User: A glutamate on a helix of 3-isopropylmalate dehydratase offers its charge to a nanobody, with tyrosine, leucine and histidine as neighbours. How does the nanobody meet this site?

Target: MPVREIRGRAIPLPGNDIDTDRIIPGRFLRCVTFEGLEKHVFEDDRQQYEDHPFNQERYRGASILVVERNFGCGSSREHAPQALFRWGIRAIVGISFGEIFFSNCTAIGIPCLTLDESDAYWLLETVSHHPDEELSIDLETVTIRMGERTLRATMPEGARQQFLQGTWDSTQTLLEAGEAIDRLARRLPYIAGF

Starting nanobody: EVQLVESGGGVVQPGGSLRLSCAASGFTFIYHGGSWVRQAPGKGPEWVSSIRIVVEYIMYADSVKGRFTISRDNSKNTLYLQMNSLRPEDTALYYCAKDFDRDAPFDRSSQGTLVTVSS

In silico complex, binder last:
Amino acid sequence: MPVREIRGRAIPLPGNDIDTDRIIPGRFLRCVTFEGLEKHVFEDDRQQYEDHPFNQERYRGASILVVERNFGCGSSREHAPQALFRWGIRAIVGISFGEIFFSNCTAIGIPCLTLDESDAYWLLETVSHHPDEELSIDLETVTIRMGERTLRATMPEGARQQFLQGTWDSTQTLLEAGEAIDRLARRLPYIAGF
Amino acid sequence: EVQLVESGGGVVQPGGSLRLSCAASGFTFIYHGGSWVRQAPGKGPEWVSSIRIVVEYIMYADSVKGRFTISRDNSKNTLYLQMNSLRPEDTALYYCAKDFDRDAPFDRSSQGTLVTVSS
Repeated sequence: MPVREIRGRAIPLPGNDIDTDRIIPGRFLRCVTFEGLEKHVFEDDRQQYEDHPFNQERYRGASILVVERNFGCGSSREHAPQALFRWGIRAIVGISFGEIFFSNCTAIGIPCLTLDESDAYWLLETVSHHPDEELSIDLETVTIRMGERTLRATMPEGARQQFLQGTWDSTQTLLEAGEAIDRLARRLPYIAGF
Repeated sequence: EVQLVESGGGVVQPGGSLRLSCAASGFTFIYHGGSWVRQAPGKGPEWVSSIRIVVEYIMYADSVKGRFTISRDNSKNTLYLQMNSLRPEDTALYYCAKDFDRDAPFDRSSQGTLVTVSS
């Protein structure tokens, strides 16, 4: 499925170096499925701080996460992006991202966009004062619009093309499944002989 | 419950400096921001300075701009006010407040810390 535009309200999460263990504590990596994983996103921080942004009613239903530097650092499986996705996050905007986290977000259809420091700080502050205002992210132009303000962002061209062409998603999986079905069909006489 | 504890006040000569601290519990400055307010004897409360969730978004009252610096230590959940070049008119009870909300009154819920500037 091509992804060209993401629209939604934003949730601001200030702080640098928010690692994947903070996003989803390691004790939840034992889950057999991703079902219910969203209940545990930022669980330790949310238990420590009742006023954590993910606990605040004013951000309920936001789909765009705004962060600072090195978000998703550390080593992790796809559980951290999965927890965010299942919570409702559809795009992440920040100053920088952990390399593995960035790749895992791309693989499940969450675009991560980079802003320079001044624009990221402006966006964090503005969302915190106007939580009801929608953002529009355009992956063709790599821009973020809020009201009359337009911010220029960046993302790696390879990831951008994967979103625009839909090669990150189930269309590519369907093509691969078609090949697997063809291989199985060629083997059916052997299977049917049993 | 929200609790705010101010400290660092005292008596100082004009031109001197003081650093005020505000330790918070029951809420987190990084997620809300904070403000300093002062009340001189016989006068109403006067907003002094605010810091938002992004530390680069700091505001000062005109009367203190260039002399006072607000800051925050997130690891200690503590708000600071560095006061330099103090003047007799800075004499006041100083207290901190949660959030910056121009539409709500600054209801003091703490004792504050007294700053006296006199020669």

Expert: Everything said here about binding, structures and outcomes alike, is computed rather than measured. Numbering runs sequentially along each chain, with no antibody scheme.

That glutamate is the target's Glu125, on a helix with Tyr121, Leu124 and His129, which the binder covers with Arg52, Ile53, Val54, Glu56 and Tyr57. Binder residues Thr28, Ile30, Tyr31 and His32 meet the target loops carrying Pro14 and Tyr49 through Pro53. This nanobody is our initial baseline.

User: The first round is p.His32Lys + p.Arg52Met + p.Glu56Lys. What happens?

Expert: In the baseline, His32 hydrogen-bonds to target Asp51, Arg52 makes a salt bridge to target Glu125 and a hydrogen bond to His129, and Glu56 rests on target Tyr121. Predicted affinity is lower. The variant has no reliable pose; lost polar pairings are a plausible cause, but the mutations cannot be separated.

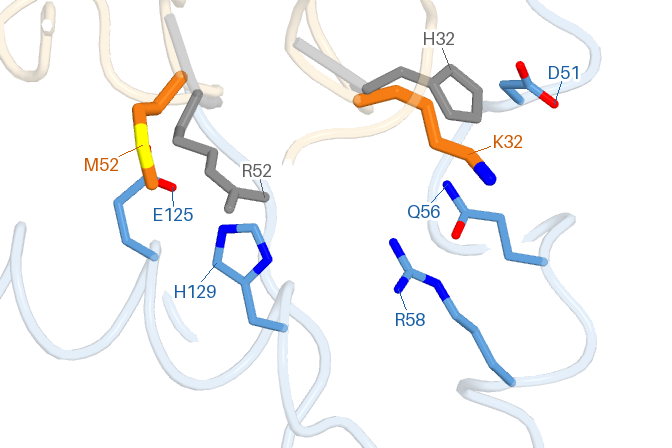
Binder mutations p.Arg52Met + p.His32Lys, with old side chains gray, new ones orange, and target residues including Asp51, Glu125 and His129 blue. These views use one predicted model apiece and draw its polar contacts as dashes; the text follows the consensus of the predictions, so the two can differ.

User: What about p.Tyr57Asn?

Expert: Tyr57 lies against target Glu125. Predicted affinity is essentially unchanged, and the baseline stays. Asn57 keeps that contact and adds a hydrogen bond to it, while binder Ile30 shifts from target Pro14 to Tyr49. The aromatic ring appears dispensable.

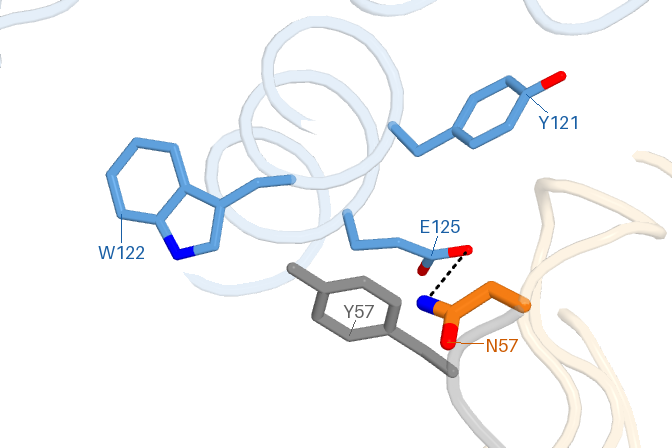
Mutation p.Tyr57Asn beside target Tyr121, Trp122 and Glu125.

User: And p.Thr28Tyr + p.Tyr31Leu + p.Tyr57Phe?

Expert: Thr28 touches target Tyr49 and hydrogen-bonds to Asp51. Tyr31 nestles among target Pro14, Tyr49, Asp51, His52 and Pro53, and Tyr57 meets Glu125 on the helix. The modelled interface deteriorates sharply, leaving no trustworthy placement. Since position 57 tolerates asparagine, suspicion falls on the two loop-facing mutations.

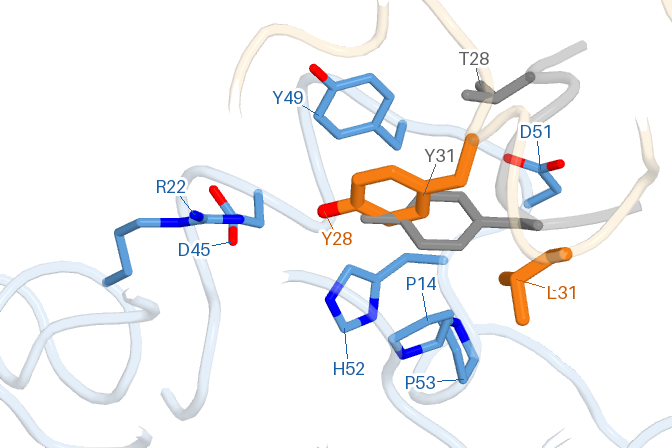
Mutations p.Tyr31Leu + p.Thr28Tyr with target Pro14, Tyr49, Asp51 and Pro53.

User: How does p.Ile53Gln fare?

Expert: Ile53 makes a hydrophobic contact with target Leu124. Glutamine is predicted to destabilize the complex. Its contacts cannot be assigned with confidence, but a polar amide probably makes a poor partner for leucine.

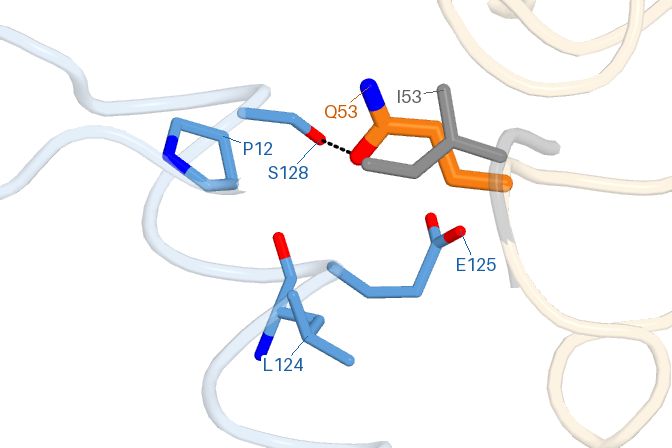
Mutation p.Ile53Gln near target Pro12, Leu124 and Glu125.

User: What comes of p.Phe27Glu + p.Tyr31Val + p.Glu56Gly?

Expert: Phe27 only grazes target Asp51, Tyr31 sits among the target loops, and Glu56 contacts target Tyr121. The variant is far inferior by the score and finds no dependable pose. Losing the broad tyrosine contact may matter most, though this round does not isolate it.

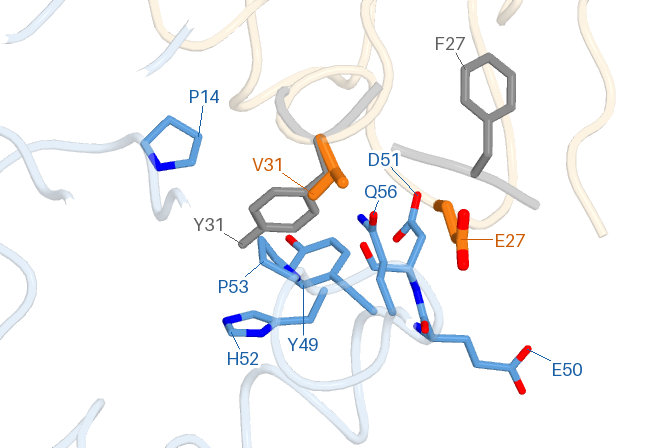
Mutations p.Tyr31Val + p.Phe27Glu laid onto the baseline pose, with target Pro14, Tyr49 and Asp51.

User: What does p.Tyr31Ser do alone?

Expert: It removes the ring that spans target Pro14, Tyr49, Asp51, His52 and Pro53. Predicted affinity is much lower, and the binder's position becomes uncertain. Serine retains a hydroxyl, so the likely loss is tyrosine's reach and flat surface, which suit prolines and other rings.

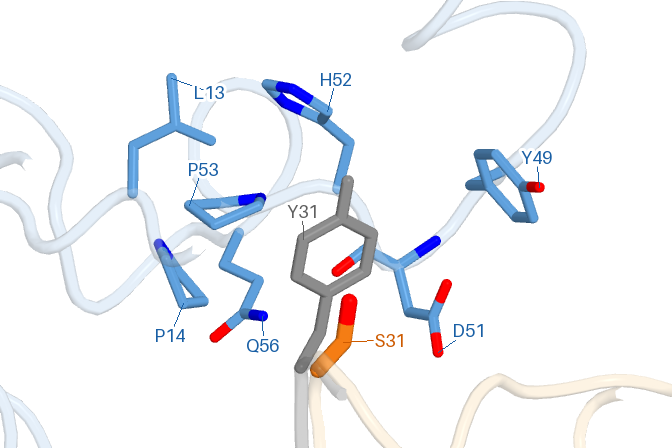
Mutation p.Tyr31Ser laid onto the baseline pose, among target Pro14, Tyr49, His52 and Pro53.

User: And next door, p.Ile30Met?

Expert: Ile30 leans on target Pro14. The mutation is predicted to stabilize the complex and enters the baseline. Met30 lies against target Tyr49 instead, perhaps because its longer, unbranched chain can settle along the aromatic ring.

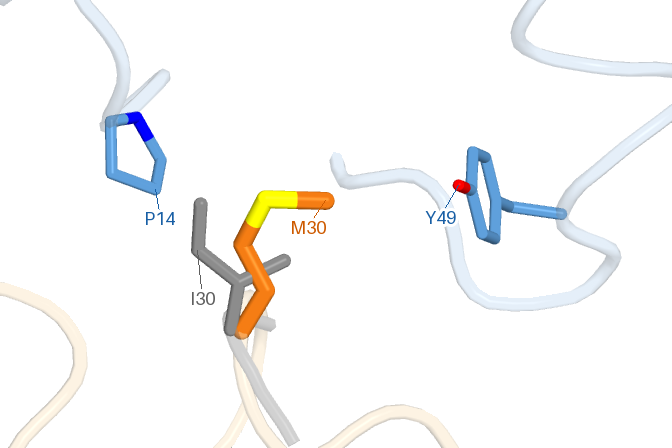
Mutation p.Ile30Met with target Pro14 and Tyr49.

User: What about p.Thr28His + p.Val54Lys + p.Asp99Tyr?

Expert: Thr28 engages target Tyr49 and Asp51, Val54 covers target Tyr121 and Leu124, and Asp99 has no consistent partner. This combination is inferior by the score and is dropped. His28 preserves the hydrogen bonds, Tyr99 reaches target His129, and Lys54 gains a salt bridge to target Glu68 and a backbone hydrogen bond to Glu125 but leaves Leu124. That hydrophobic loss may count, though the contacts do not clearly explain the result.

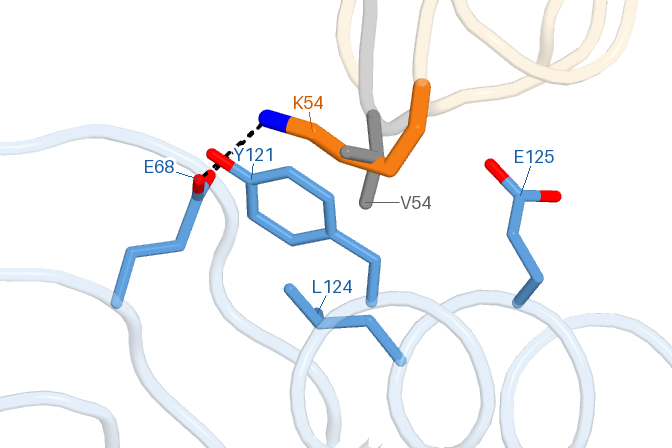
Mutation p.Val54Lys among target Glu68, Tyr121, Leu124 and Glu125.

User: How about p.Arg52Gly + p.Tyr57Lys + p.Ala104Gly?

Expert: Arg52 pairs with target Glu125 and His129, Tyr57 also touches Glu125, and Ala104 makes no lasting contact. Predicted affinity is much higher, and all three mutations join the baseline. Gly52 just brushes Glu125, Lys57 lies across target Tyr121 and Glu125, and Gly104 still has no steady partner. The arginine's salt bridge is evidently expendable. Removing bulk may let the binder loop seat better on the helix, but no single mutation can take the credit.

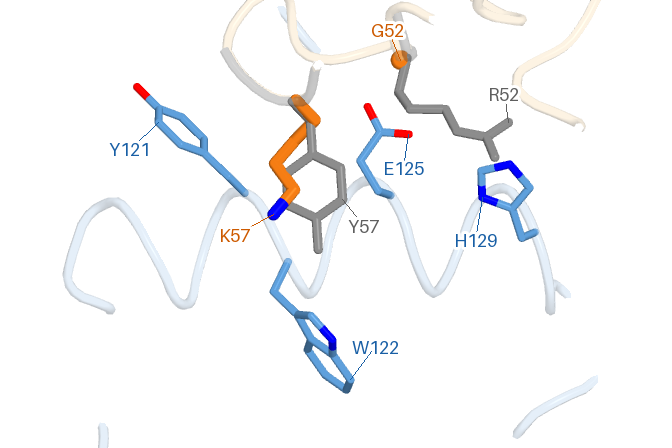
Mutations p.Tyr57Lys + p.Arg52Gly facing target Tyr121, Glu125 and His129.

User: What does p.Ile53Ala do here?

Expert: Ile53 now contacts target Pro12, Pro14 and Leu124, with a backbone hydrogen bond to Glu125. Alanine is predicted to destabilize the complex severely. No convincing pose emerges, presumably because a methyl group cannot fill this hydrophobic patch.

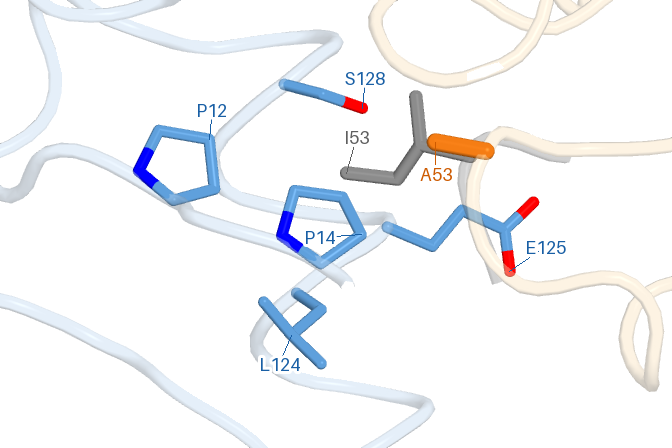
Mutation p.Ile53Ala with target Pro12, Pro14 and Leu124.

User: And p.Gly52Asp + p.Lys57Arg + p.Phe100Tyr?

Expert: Gly52 skims target Glu125, Lys57 touches it and Tyr121, and Phe100 rests on target His129 with a backbone hydrogen bond. The modelled interface deteriorates greatly. Arg57 gains a salt bridge to Glu125, but Asp52 puts a negative charge beside that same glutamate, and binder positions 53 and 100 lose their backbone hydrogen bonds. Repulsion could be unseating the loops, although the aspartate is not tested alone.

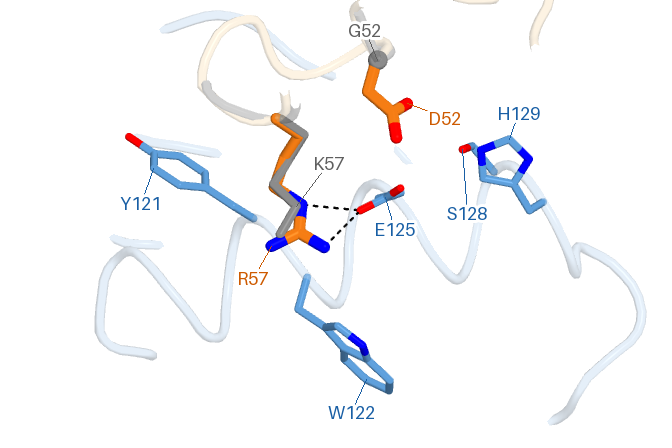
Mutations p.Lys57Arg + p.Gly52Asp near target Tyr121, Glu125 and His129.

User: What follows from p.Gly52Arg + p.Ile53Leu + p.Val54Phe?

Expert: Gly52 hardly meets the target, Ile53 fills the hydrophobic patch, and Val54 touches target Tyr121, Leu124 and Glu125. Both branched residues make backbone hydrogen bonds to Glu125. Predicted affinity is far lower, with no credible docking. Added bulk and altered branching may together crowd this close-fitting loop.

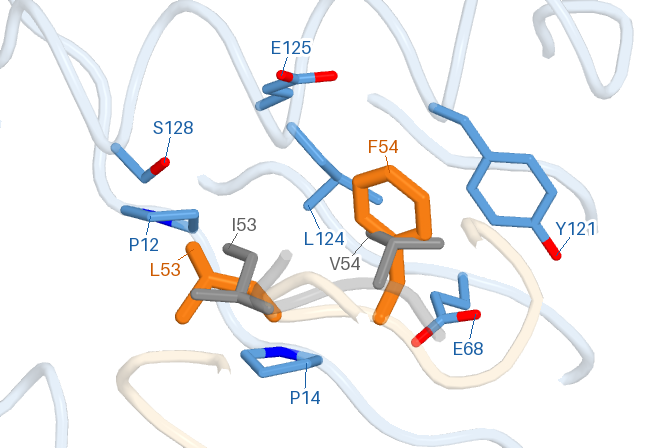
Mutations p.Val54Phe + p.Ile53Leu against target Pro14, Tyr121, Leu124 and Glu125.

User: How does p.Glu56Trp + p.Lys57Tyr + p.Phe100Gln compare?

Expert: Glu56 touches and hydrogen-bonds to target Tyr121, close to the like-charged target Glu68. Lys57 spans Tyr121 and Glu125, and Phe100 meets target His129. By the score, the variant is inferior. Trp56 stays on Tyr121 without the hydrogen bond, Tyr57 touches only Glu125, and Gln100 contacts His129 with a different hydrogen bond replacing the backbone one. A looser hold on Tyr121 is one possible cause.

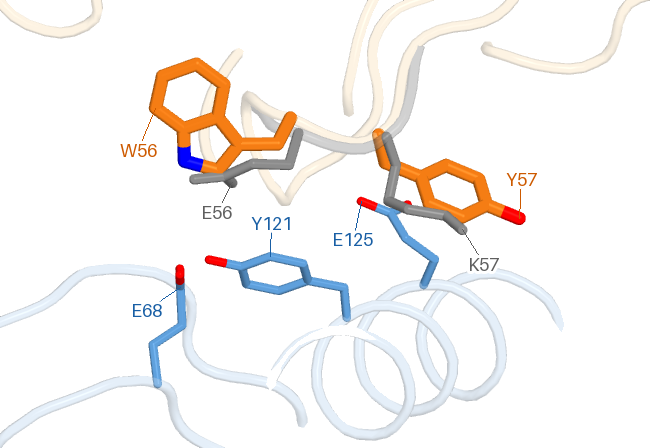
Mutations p.Lys57Tyr + p.Glu56Trp with target Glu68, Tyr121 and Glu125.

User: What about p.Ile53Val?

Expert: Ile53 reaches target Pro12, Pro14 and Leu124. With one carbon fewer, predicted affinity is lower. Val53 keeps Pro14 and the backbone hydrogen bond and picks up target Ser128, but loses Pro12 and Leu124. It seems too short to span the patch.

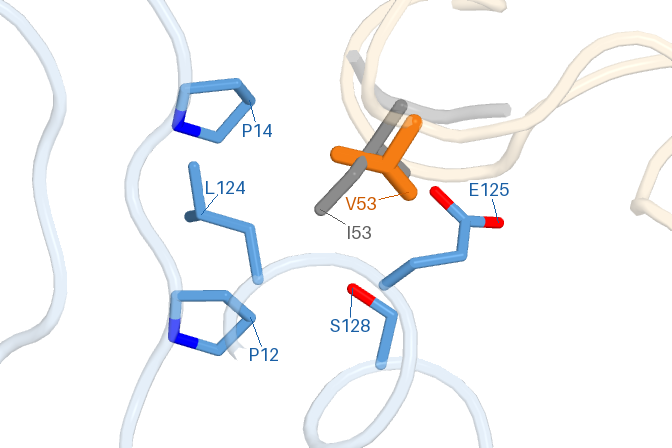
Mutation p.Ile53Val among target Pro12, Pro14, Leu124 and Ser128.

User: And p.Ile53Trp?

Expert: The isoleucine sits between those same target prolines and Leu124. With tryptophan, the modelled interface deteriorates markedly. No pose is reliable, and the indole is probably too large for the space.

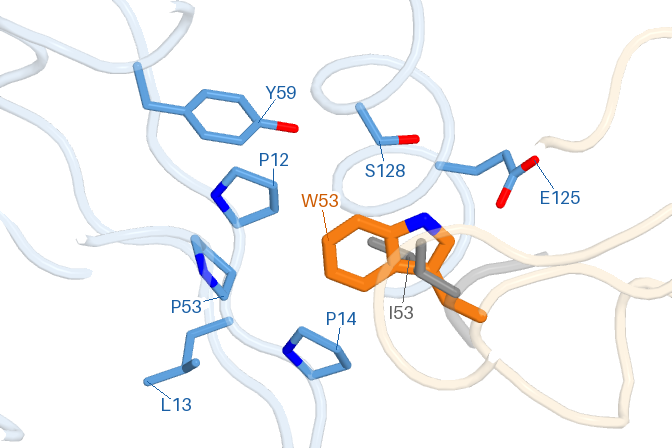
Mutation p.Ile53Trp near target Pro12, Pro14, Pro53 and Tyr59.

User: What happens with p.Lys57Val?

Expert: Lys57 lies over target Tyr121 and Glu125. The modelled interface improves, so valine goes into the baseline. Val57 keeps both partners, while new packing appears elsewhere: binder Thr28 on target Asp51, Val54 on target Glu68, and Met30 back on target Tyr49. A positive charge seems unnecessary here, and a compact side chain may let the whole binder settle better.

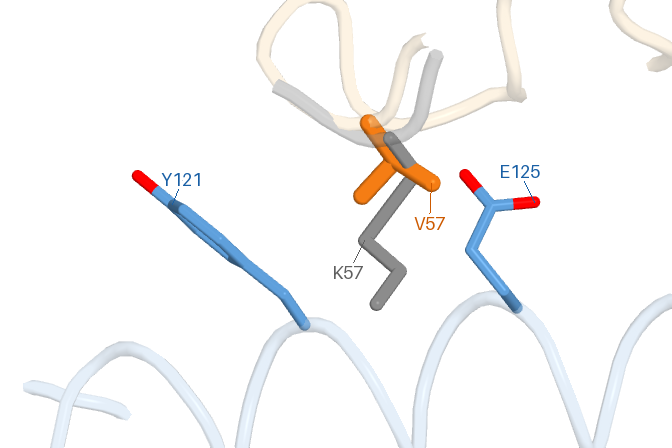
Mutation p.Lys57Val beside target Tyr121 and Glu125.

User: How does p.Ile53Trp behave on this baseline?

Expert: Ile53 still holds target Pro12, Pro14 and Leu124, with its backbone hydrogen bond to Glu125. The mutation is again predicted to destabilize the complex strongly, without a settled pose. Valine at 57 apparently creates no room for the indole.

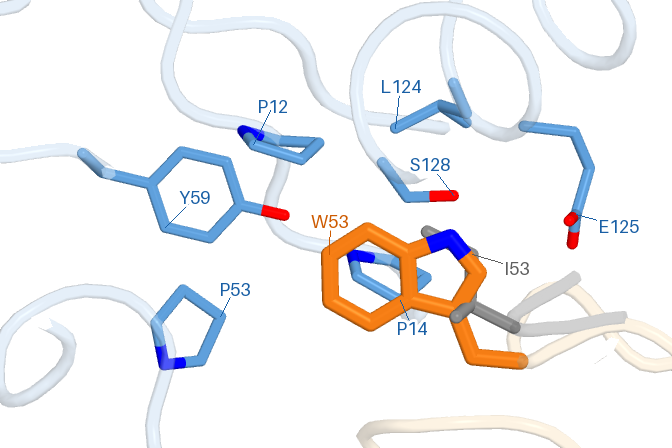
Mutation p.Ile53Trp with target Pro12, Pro14, Tyr59 and Leu124.

User: And p.Glu56Ile?

Expert: Glu56 rests on target Tyr121, near the negative charge of target Glu68. Predicted affinity is lower, so glutamate stays. Ile56 keeps the Tyr121 contact and removes the apparent repulsion, which leaves the outcome unexplained by the contacts.

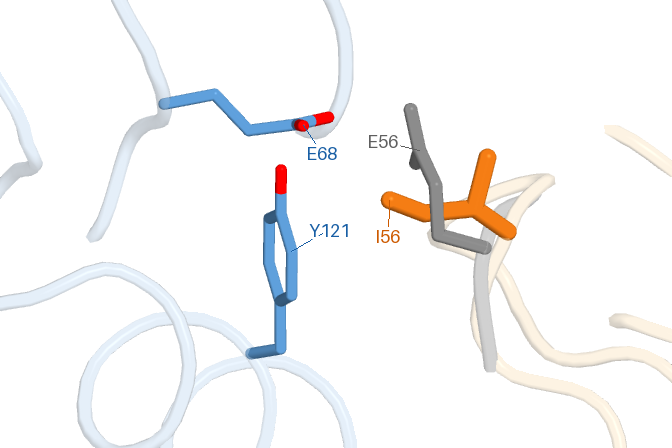
Mutation p.Glu56Ile beside target Glu68 and Tyr121.

User: Which design comes out best overall?

Expert: The current baseline, which carries p.Ile30Met + p.Arg52Gly + p.Tyr57Val + p.Ala104Gly relative to the start. It is far superior to the start by the score, and its interface is predicted with confidence.

Final nanobody: EVQLVESGGGVVQPGGSLRLSCAASGFTFMYHGGSWVRQAPGKGPEWVSSIGIVVEVIMYADSVKGRFTISRDNSKNTLYLQMNSLRPEDTALYYCAKDFDRDGPFDRSSQGTLVTVSS

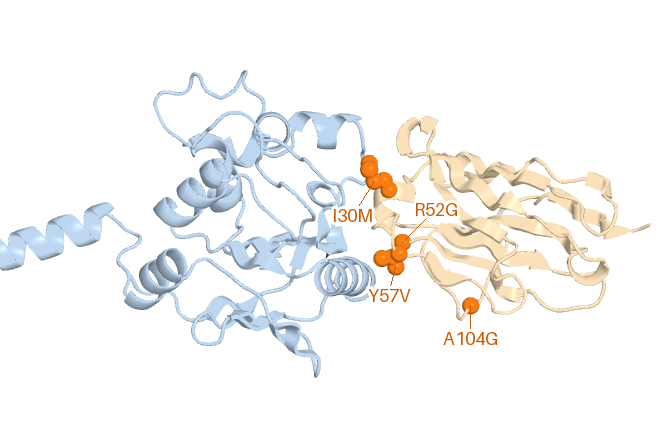
The whole final complex, with the target pale blue, the binder pale orange, and side chains that differ from the start as orange spheres.

User: What does this target want from a binder?

Expert: The predictions favor two anchors: binder Tyr31, spreading its ring across the target loops, and binder Ile53, fitted against target Pro12, Pro14 and Leu124. Every variant replacing either does worse, and at 53 smaller, larger and polar side chains each lower predicted affinity on their own.

Around these anchors, the favored model has Thr28 and His32 hydrogen-bonding to target Asp51, a flexible Met30 on target Tyr49, and an aromatic Phe100 on target His129. Target Glu125 is held through backbone hydrogen bonds from binder positions 53 and 54. The predictions favor a compact loop there, with glycine at 52 and valines at 54 and 57, although the evidence for 52 and 54, like that for 100 and 104, comes only from combined mutations. At 56 they prefer glutamate to isoleucine.

They argue against shrinking Tyr31 or resizing Ile53 and, less directly, against bulk at 54 or an acid at 52 facing Glu125. Across these variants, a close fit is a better guide to predicted affinity than the presence of a salt bridge.